Designing a minibinder against an M67 family metallopeptidase

The starting design is a 70-residue minibinder modelled against an M67 family metallopeptidase from an Alphaproteobacteria bacterium. Nothing was tested at the bench: the structures and every effect on binding are computed predictions.

Target sequence: MKPATVTLFASDRSQLSRFALATAPAECCGLLVGHQTEDTIEITAVHATENLSTDKLKGFEIDFRVRLQLEEQLATGPDRIVGLYHSHPNGNPRPSDRDLEEAAEQDFVWLILAVDGIGAVDLSAWWMSRSVNNTKSFSALPITIKR

Starting binder sequence: MRDFRFDLRTAKGDPARVELRAEPVGYKARATFRAGGEERAILLAIPETDLTRDEAEERARELVAIFDRR

Predicted complex (target, then binder):
Amino acid sequence: MKPATVTLFASDRSQLSRFALATAPAECCGLLVGHQTEDTIEITAVHATENLSTDKLKGFEIDFRVRLQLEEQLATGPDRIVGLYHSHPNGNPRPSDRDLEEAAEQDFVWLILAVDGIGAVDLSAWWMSRSVNNTKSFSALPITIKR
Amino acid sequence: MRDFRFDLRTAKGDPARVELRAEPVGYKARATFRAGGEERAILLAIPETDLTRDEAEERARELVAIFDRR
């Protein structure tokens, strides 16, 4: 079920901006850890991963070893992997056609970090879901920055 | 390098399929799981080349185990 909003700590927002700037013009990527309380997904940690794509300027791929290690670390606690993030060094704040083609996990938060040409980073949040016709889509999520 | 496909079962016995598609530097691994008419999928990169069939099956079982956590 699509949440009404997603929350992110201000410190994590700042960290994600630094990751996106450090890797430009290549995309950075990683996993989002948190839980859902009613209609809010609360992101409690961001977990950076190396971008394994052979085309890092236009895409990202998540290392399965990092995914498995994180699943093991989270197995006994209240948090789970709730989504992923990646950067758009071209400045586009929306999911690309390639993002949609390669999206697999439904009911997943995507954070996109769009880097402009002067070093500002815009954050947007998206919900990846599948329609009754098996059509994948991204819909925008309101995002709340927590202190 | 070759592609792999495995038809496996989760710990609860539900059918799961894993496809490893060979790429120049590893595999693009897609795991799908069906239970009660609902399907879930995971797509991840395996940065290991030239897996034997036994090694590929081990990786496939590790991906399927992700479904058992939820």
């Amino acid at each position: 079920m699509k949440p009404a909003t997603v929350t992110l700590f201000a410190s994590d927002r700042s960290q994600l901006s630094r990751f996106a700037l450090a890797t430009a013009p290549a995309e950075c990527c990683g996993l989002l850890v948190g839980h859902q309380t009613e209609d809010t997904i609360e992101i409690t940690a961001v977990h950076a991963t190396e971008n394994l794509s052979t085309d890092k300027l236009k895409g990202f791929e998540i290392d399965f070893r990092v995914r498995l290690q994180l699943e093991e670390q989270l197995a006994t606690g209240p948090d789970r992997i709730v989504g992923l993030y990646h950067s758009h060094p071209n400045g586009n704040p929306r999911p690309s056609d390639r993002d949609l083609e390669e999206a697999a996990e439904q009911d997943f938060v995507w954070l996109i970090l769009a880097v402009d040409g002067i070093g500002a980073v815009d954050l947007s949040a998206w919900w990846m879901s599948r329609s009754v016709n098996n059509t994948k889509s991204f819909s925008a999520l309101p995002i709340t920055i927590k202190r | 390098m070759r592609d792999f496909r495995f038809d496996l079962r989760t710990a609860k016995g539900d059918p799961a399929r894993v496809e490893l598609r060979a790429e120049p530097v590893g595999y693009k691994a897609r795991a799908t799981f069906r239970a009660g008419g609902e399907e879930r999928a995971i797509l991840l990169a395996i940065p290991e080349t030239d897996l034997t069939r036994d090694e590929a099956e081990e990786r496939a079982r590790e991906l399927v185990a992700i479904f058992d956590r939820r």

The binder lays its fourth strand along the target, with Ala45 forming backbone hydrogen bonds to the target's Ile62 and Phe64. The binder's Leu44, Ile46 and Pro47 gather around that phenylalanine, as do Arg59 and Leu63 from its helix. Binder residues 41 to 43 rest on the target's Glu102, Ala104 and Glu105, and the binder's Lys28 forms salt bridges with the target's Glu61 and Glu102. Each trial mutates the parent, meaning the best design so far.

What does E57R do in the binder's helix? The prediction is about unchanged, and the parent stays. Neither glutamate nor arginine has a steady target contact here, which probably explains why reversing the charge matters so little.

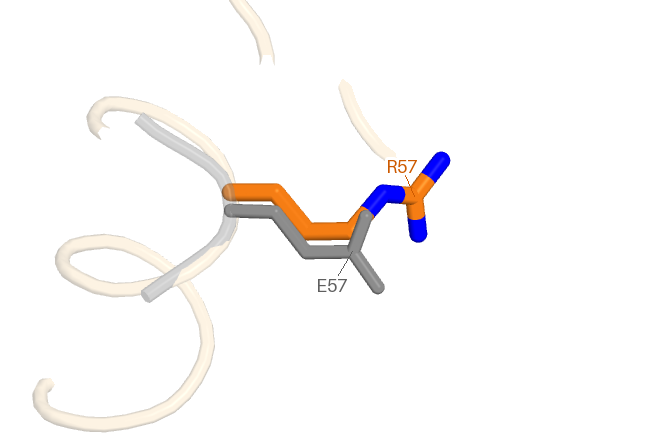
E57R, with the old side chain gray and the new one orange; target residues, blue in the close-ups, are too distant to appear here. These views use one predicted model apiece and draw its polar contacts as dashes; the text counts only contacts that most of the models share.

How does L44W fare on the fourth strand? The modelled interface deteriorates sharply. Leucine sits against the target's Ile62, Phe64 and Arg67, whereas tryptophan ends up on the target's Ala140, Leu141 and Pro142 in a different pose. The large ring probably cannot fit the original site.

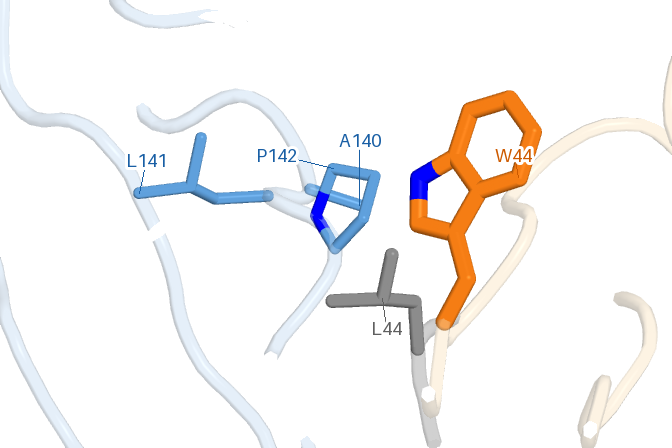
L44W with target Ala140, Leu141 and Pro142, the old binder laid onto the new pose.

What about P47Y, just past that strand? It is a much poorer predicted binder. Proline nestles among the target's Leu52, Asp63, Phe64 and Arg65, but the tyrosine variant finds no reliable pose. Added bulk or the loss of proline's rigidity could be responsible.

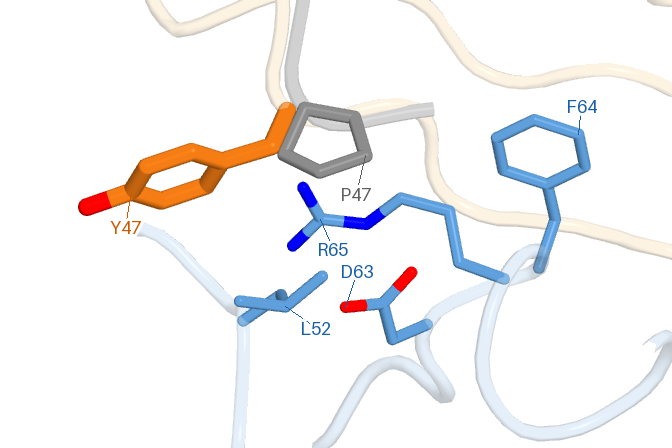
P47Y laid onto the parent's pose, with target Leu52, Asp63, Phe64 and Arg65.

What happens with R59Y in the helix? It comes out far behind in the prediction. Tyrosine keeps arginine's contact with the target's Phe64 and also reaches the target's Arg65. Other contacts appear elsewhere, while the binder's Leu43 leaves the target's Glu102. These changes do not readily explain so large a setback.

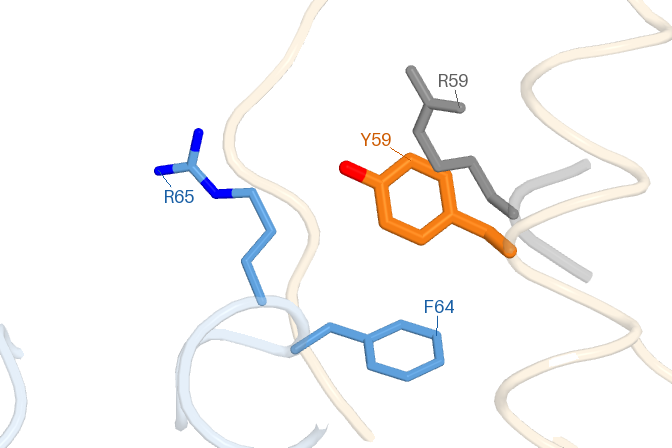
R59Y with target Phe64 and Arg65.

How do I42P, R59F and R69Y work together? The result is a predicted loss, with a shifted pose. Binder position 42 moves from the target's Glu105 to its Glu102 and Ala104, and Phe59 adds the target's Arg65 and Leu68 to the Phe64 contact. The binder's Arg69 hydrogen-bonds to the backbone of the target's Glu71, whereas Tyr69 bonds to that of Ala104. The binder's Lys28 also loses its bridge to the target's Glu102. Proline may disturb the strand, but no mutation can be singled out.

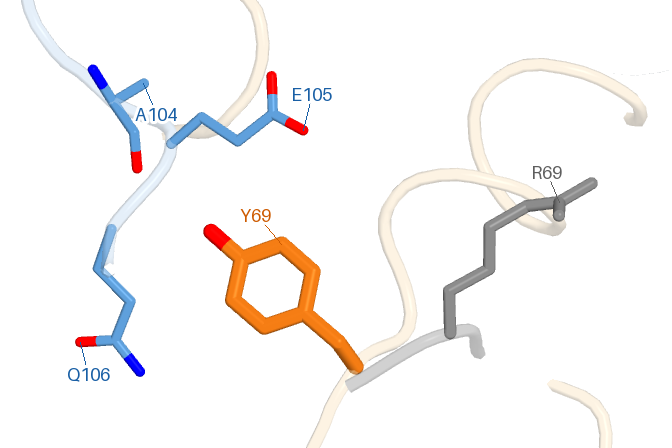
R69Y with target Ala104, Glu105 and Gln106, the old binder laid onto the new pose.

What does L43Y bring to the strand? It brings a large predicted loss. Both side chains lie against the target's Glu102. The binder's Arg70 gains a salt bridge to the target's Glu105 but also approaches its like-charged Arg67. The ring may be awkward here, though the contacts give no clear cause.

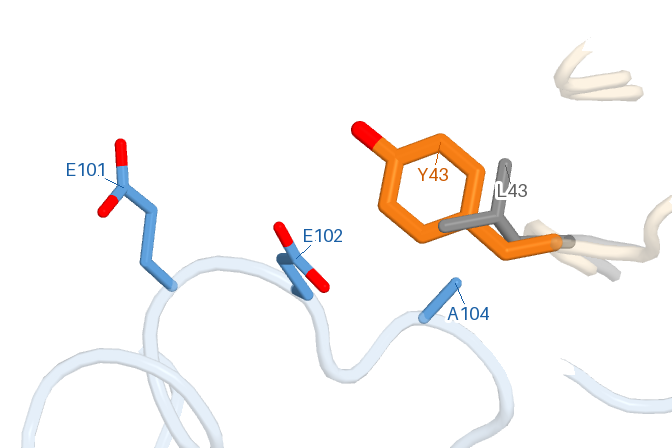
L43Y with target Glu101, Glu102 and Ala104.

How does L44D compare with the parent? It falls far behind in the prediction and has no dependable pose. Aspartate might seem a partner for the target's Arg67, but leucine also covers the target's Ile62 and Phe64. Burying a charge against those hydrophobic side chains is probably costly.

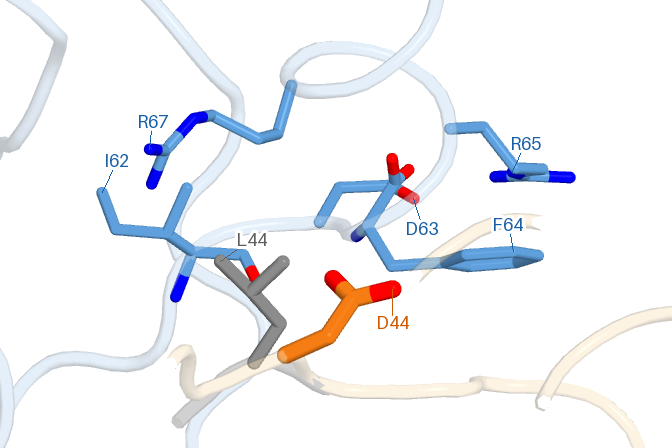
L44D laid onto the parent's pose, with target Ile62, Asp63, Phe64, Arg65 and Arg67.

What follows from A45S, which adds a hydroxyl? The modelled interface deteriorates greatly. Serine keeps alanine's contact with the target's Leu52 and both backbone bonds, and adds a hydrogen bond to the target's Glu61. The contacts leave the result unexplained, but they show that an extra hydrogen bond need not help.

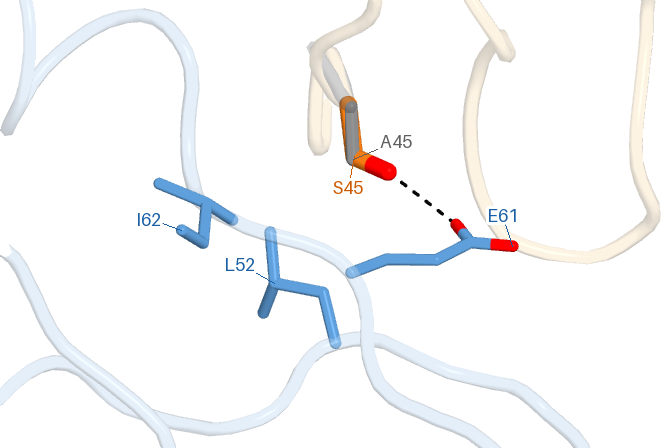
A45S with target Leu52, Glu61 and Ile62.

And A41L, earlier along the strand? This variant is a far poorer predicted binder. Alanine rests on the target's Ala104, while with leucine the model settles on no trustworthy pose. The two surfaces may sit too close for a larger side chain.

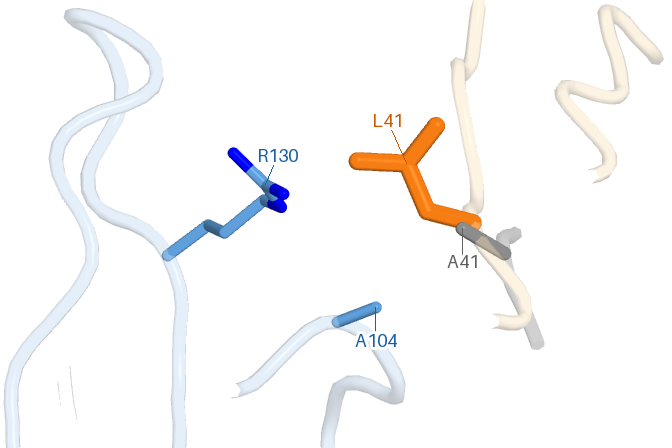
A41L with target Ala104 and Arg130.

What does E23R do in a binder loop? The modelled interface improves, and this becomes the parent. Glutamate sits near the like-charged Glu61 of the target, whereas arginine forms a salt bridge with it. Turning repulsion into attraction is the likely reason.

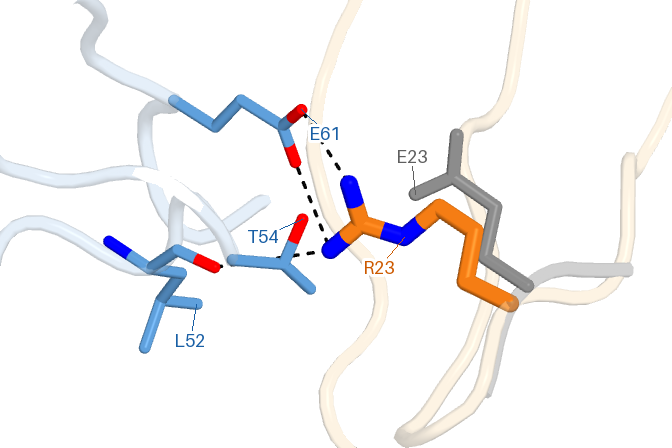
E23R with target Leu52, Thr54 and Glu61.

How do A45S, I46L and P47A fare as a set? They come out far behind in the prediction. The binder's Ser45 again bonds to the target's Glu61, and Leu46 keeps isoleucine's contact with the target's Phe64. Ala47 only grazes the target's Leu52, giving up proline's contacts with the target's Asp63, Phe64 and Arg65. That lost packing is a plausible cause, though the three effects cannot be separated.

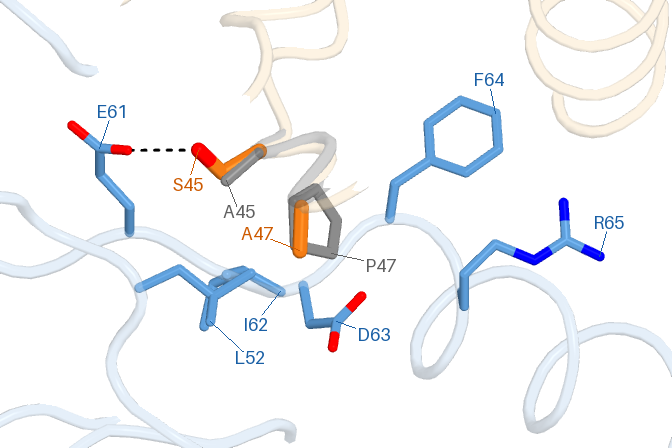
A45S and P47A with target Leu52, Glu61, Ile62, Asp63, Phe64 and Arg65.

What about E62L in the helix? It is a predicted gain and is carried forward. Both residues lie against the target's Leu68, but leucine offers a hydrophobic partner in place of a charged one. That match probably outweighs the loss of a hydrogen bond between the binder's Glu38 and the target's Gln106.

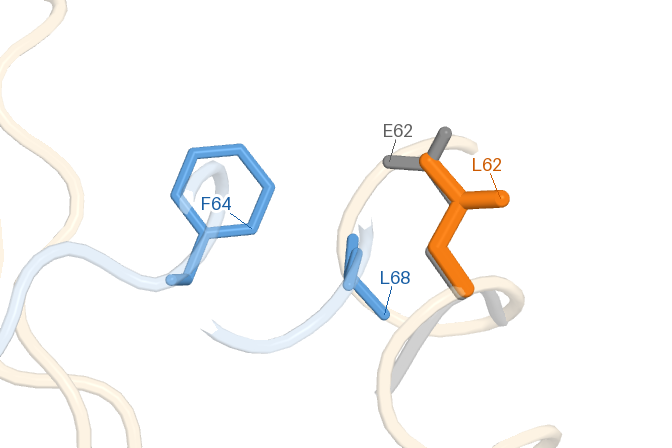
E62L with target Phe64 and Leu68.

What comes of combining F33R, I46V and A65S? The combination is a better predicted binder, and all three enter the parent. Binder position 33 has no steady target contact before or after, and Val46 still meets the target's Phe64. Ser65 brushes the target's Leu68, where alanine made no steady contact. Elsewhere, the binder's Arg40 gains a salt bridge to the target's Asp107. This may contribute, but no single mutation can take the credit.

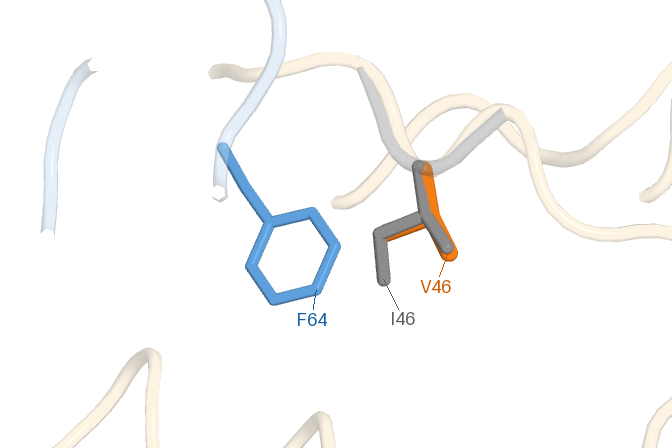
I46V with target Phe64.

Where do A45T, P47A and L63D lead? They lead to a large predicted loss, with no reliable pose. In the parent, all three positions engage the target's Phe64, Ala45 through its backbone and Pro47 and Leu63 through packing. Added branching, a smaller side chain and a new charge beside the ring could each be to blame.

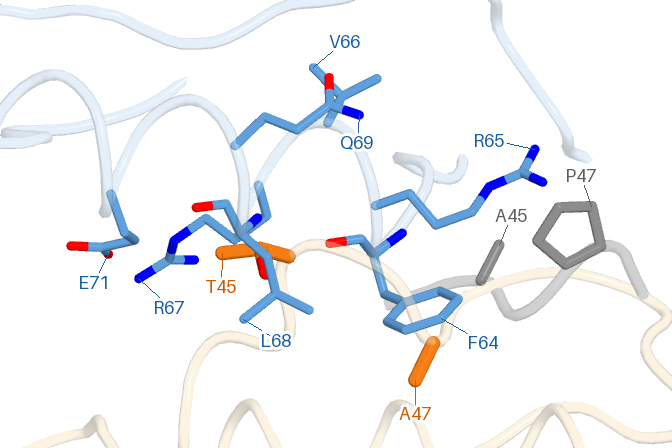
A45T and P47A laid onto the parent's pose, with target Phe64, Arg65, Val66, Arg67, Leu68, Gln69 and Glu71.

How does L44F turn out? The modelled interface deteriorates. Phenylalanine keeps leucine's contacts with the target's Ile62, Phe64 and Arg67, but the binder's Pro47 loses touch with Phe64. Taken with tryptophan and aspartate, this suggests the site prefers a hydrophobic side chain of moderate size.

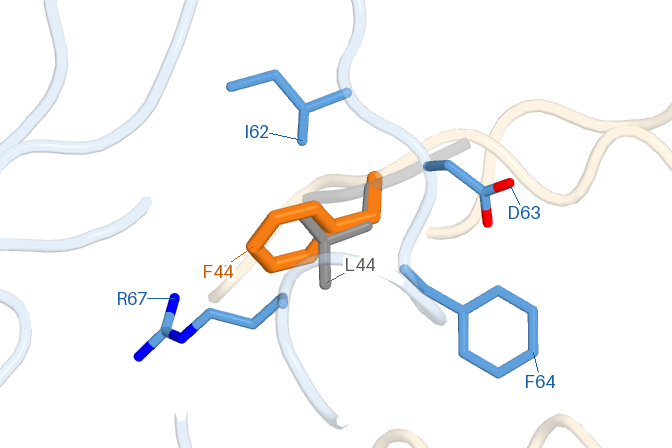
L44F with target Ile62, Asp63, Phe64 and Arg67.

What does A45S do in the present parent? It comes out about level in the prediction and is not kept. Serine preserves the contact with the target's Leu52 and both backbone bonds, this time without bonding to the target's Glu61. Since the same mutation was a large predicted loss earlier, its effect seems to depend on the surrounding sequence.

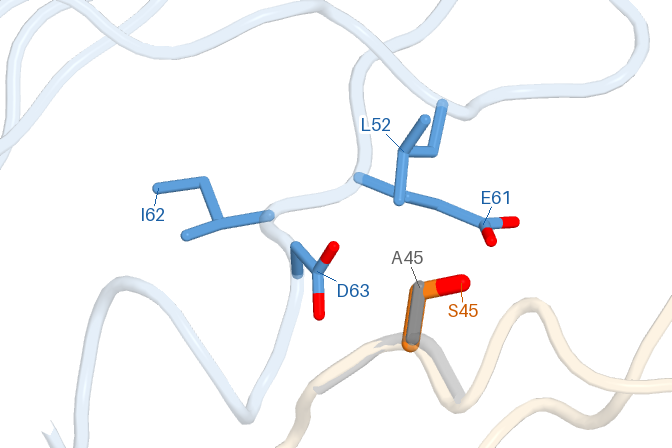
A45S with target Leu52, Glu61, Ile62 and Asp63.

How do R40Q, V46S and R59Y do together? They make a poorer predicted binder. Gln40 gives up arginine's salt bridge to the target's Asp107 and only skims the target's Gln106. Ser46 puts a polar group against the target's Phe64, and Tyr59 again touches the target's Phe64 and Arg65. Any of them could contribute, and R59Y alone was already unfavorable in an earlier parent.

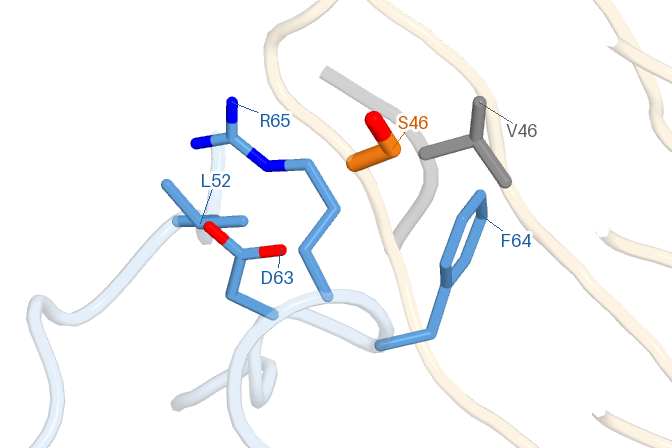
V46S with target Leu52, Asp63, Phe64 and Arg65.

What is the effect of I66V in the helix? The prediction hardly moves, and the parent stays. Isoleucine presses on the target's Arg67 and Leu68, while the shorter valine makes only glancing contact with them and with the target's Glu71. Close packing here appears to be dispensable.

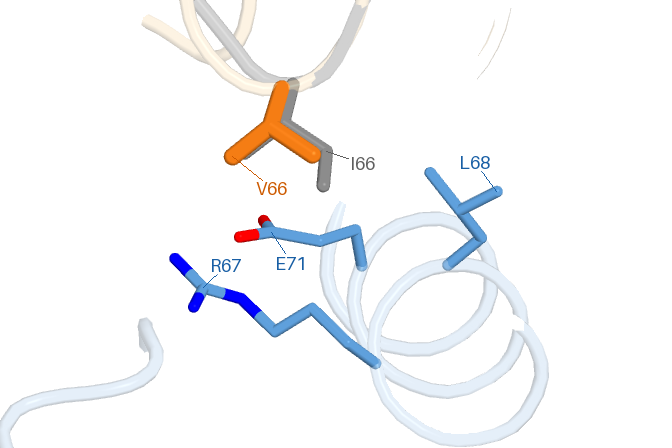
I66V with target Arg67, Leu68 and Glu71.

The best design overall carries E23R, F33R, I46V, E62L and A65S. It is a far better predicted binder than the start, and its interface is modelled with confidence.

Final binder sequence: MRDFRFDLRTAKGDPARVELRARPVGYKARATRRAGGEERAILLAVPETDLTRDEAEERARLLVSIFDRR

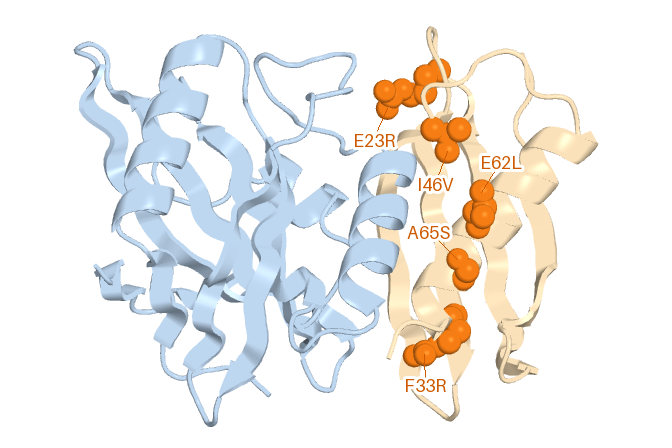
The final complex, with the target pale blue, the binder pale orange and side chains that differ from the start as orange spheres.

What does this target want from a binder? The predictions favor a strand that pairs with the backbone of the target's Ile62 and Phe64, with compact hydrophobic side chains around the Phe64 ring. On the binder, that means leucine at 44, alanine at 45, valine or isoleucine at 46 and proline at 47, with Leu63 alongside. Leucine at binder position 62 suits the target's Leu68 and, in the final model, reaches Phe64 too. Small Ala41 and aliphatic Leu43 are favored further along the strand.

Around that core, the predictions favor positive charges facing the target's acids: the binder's Arg23 against Glu61, Lys28 against Glu61 and Glu102, and Arg40 against Asp107. Only the first was tested alone. They disfavor aromatic rings at binder positions 43, 44, 47 and 59, extra bulk at 41, and an acid at 23 or 44. Serine at 45 offers no predicted gain, while positions 57 and 66 tolerate the mutations tried.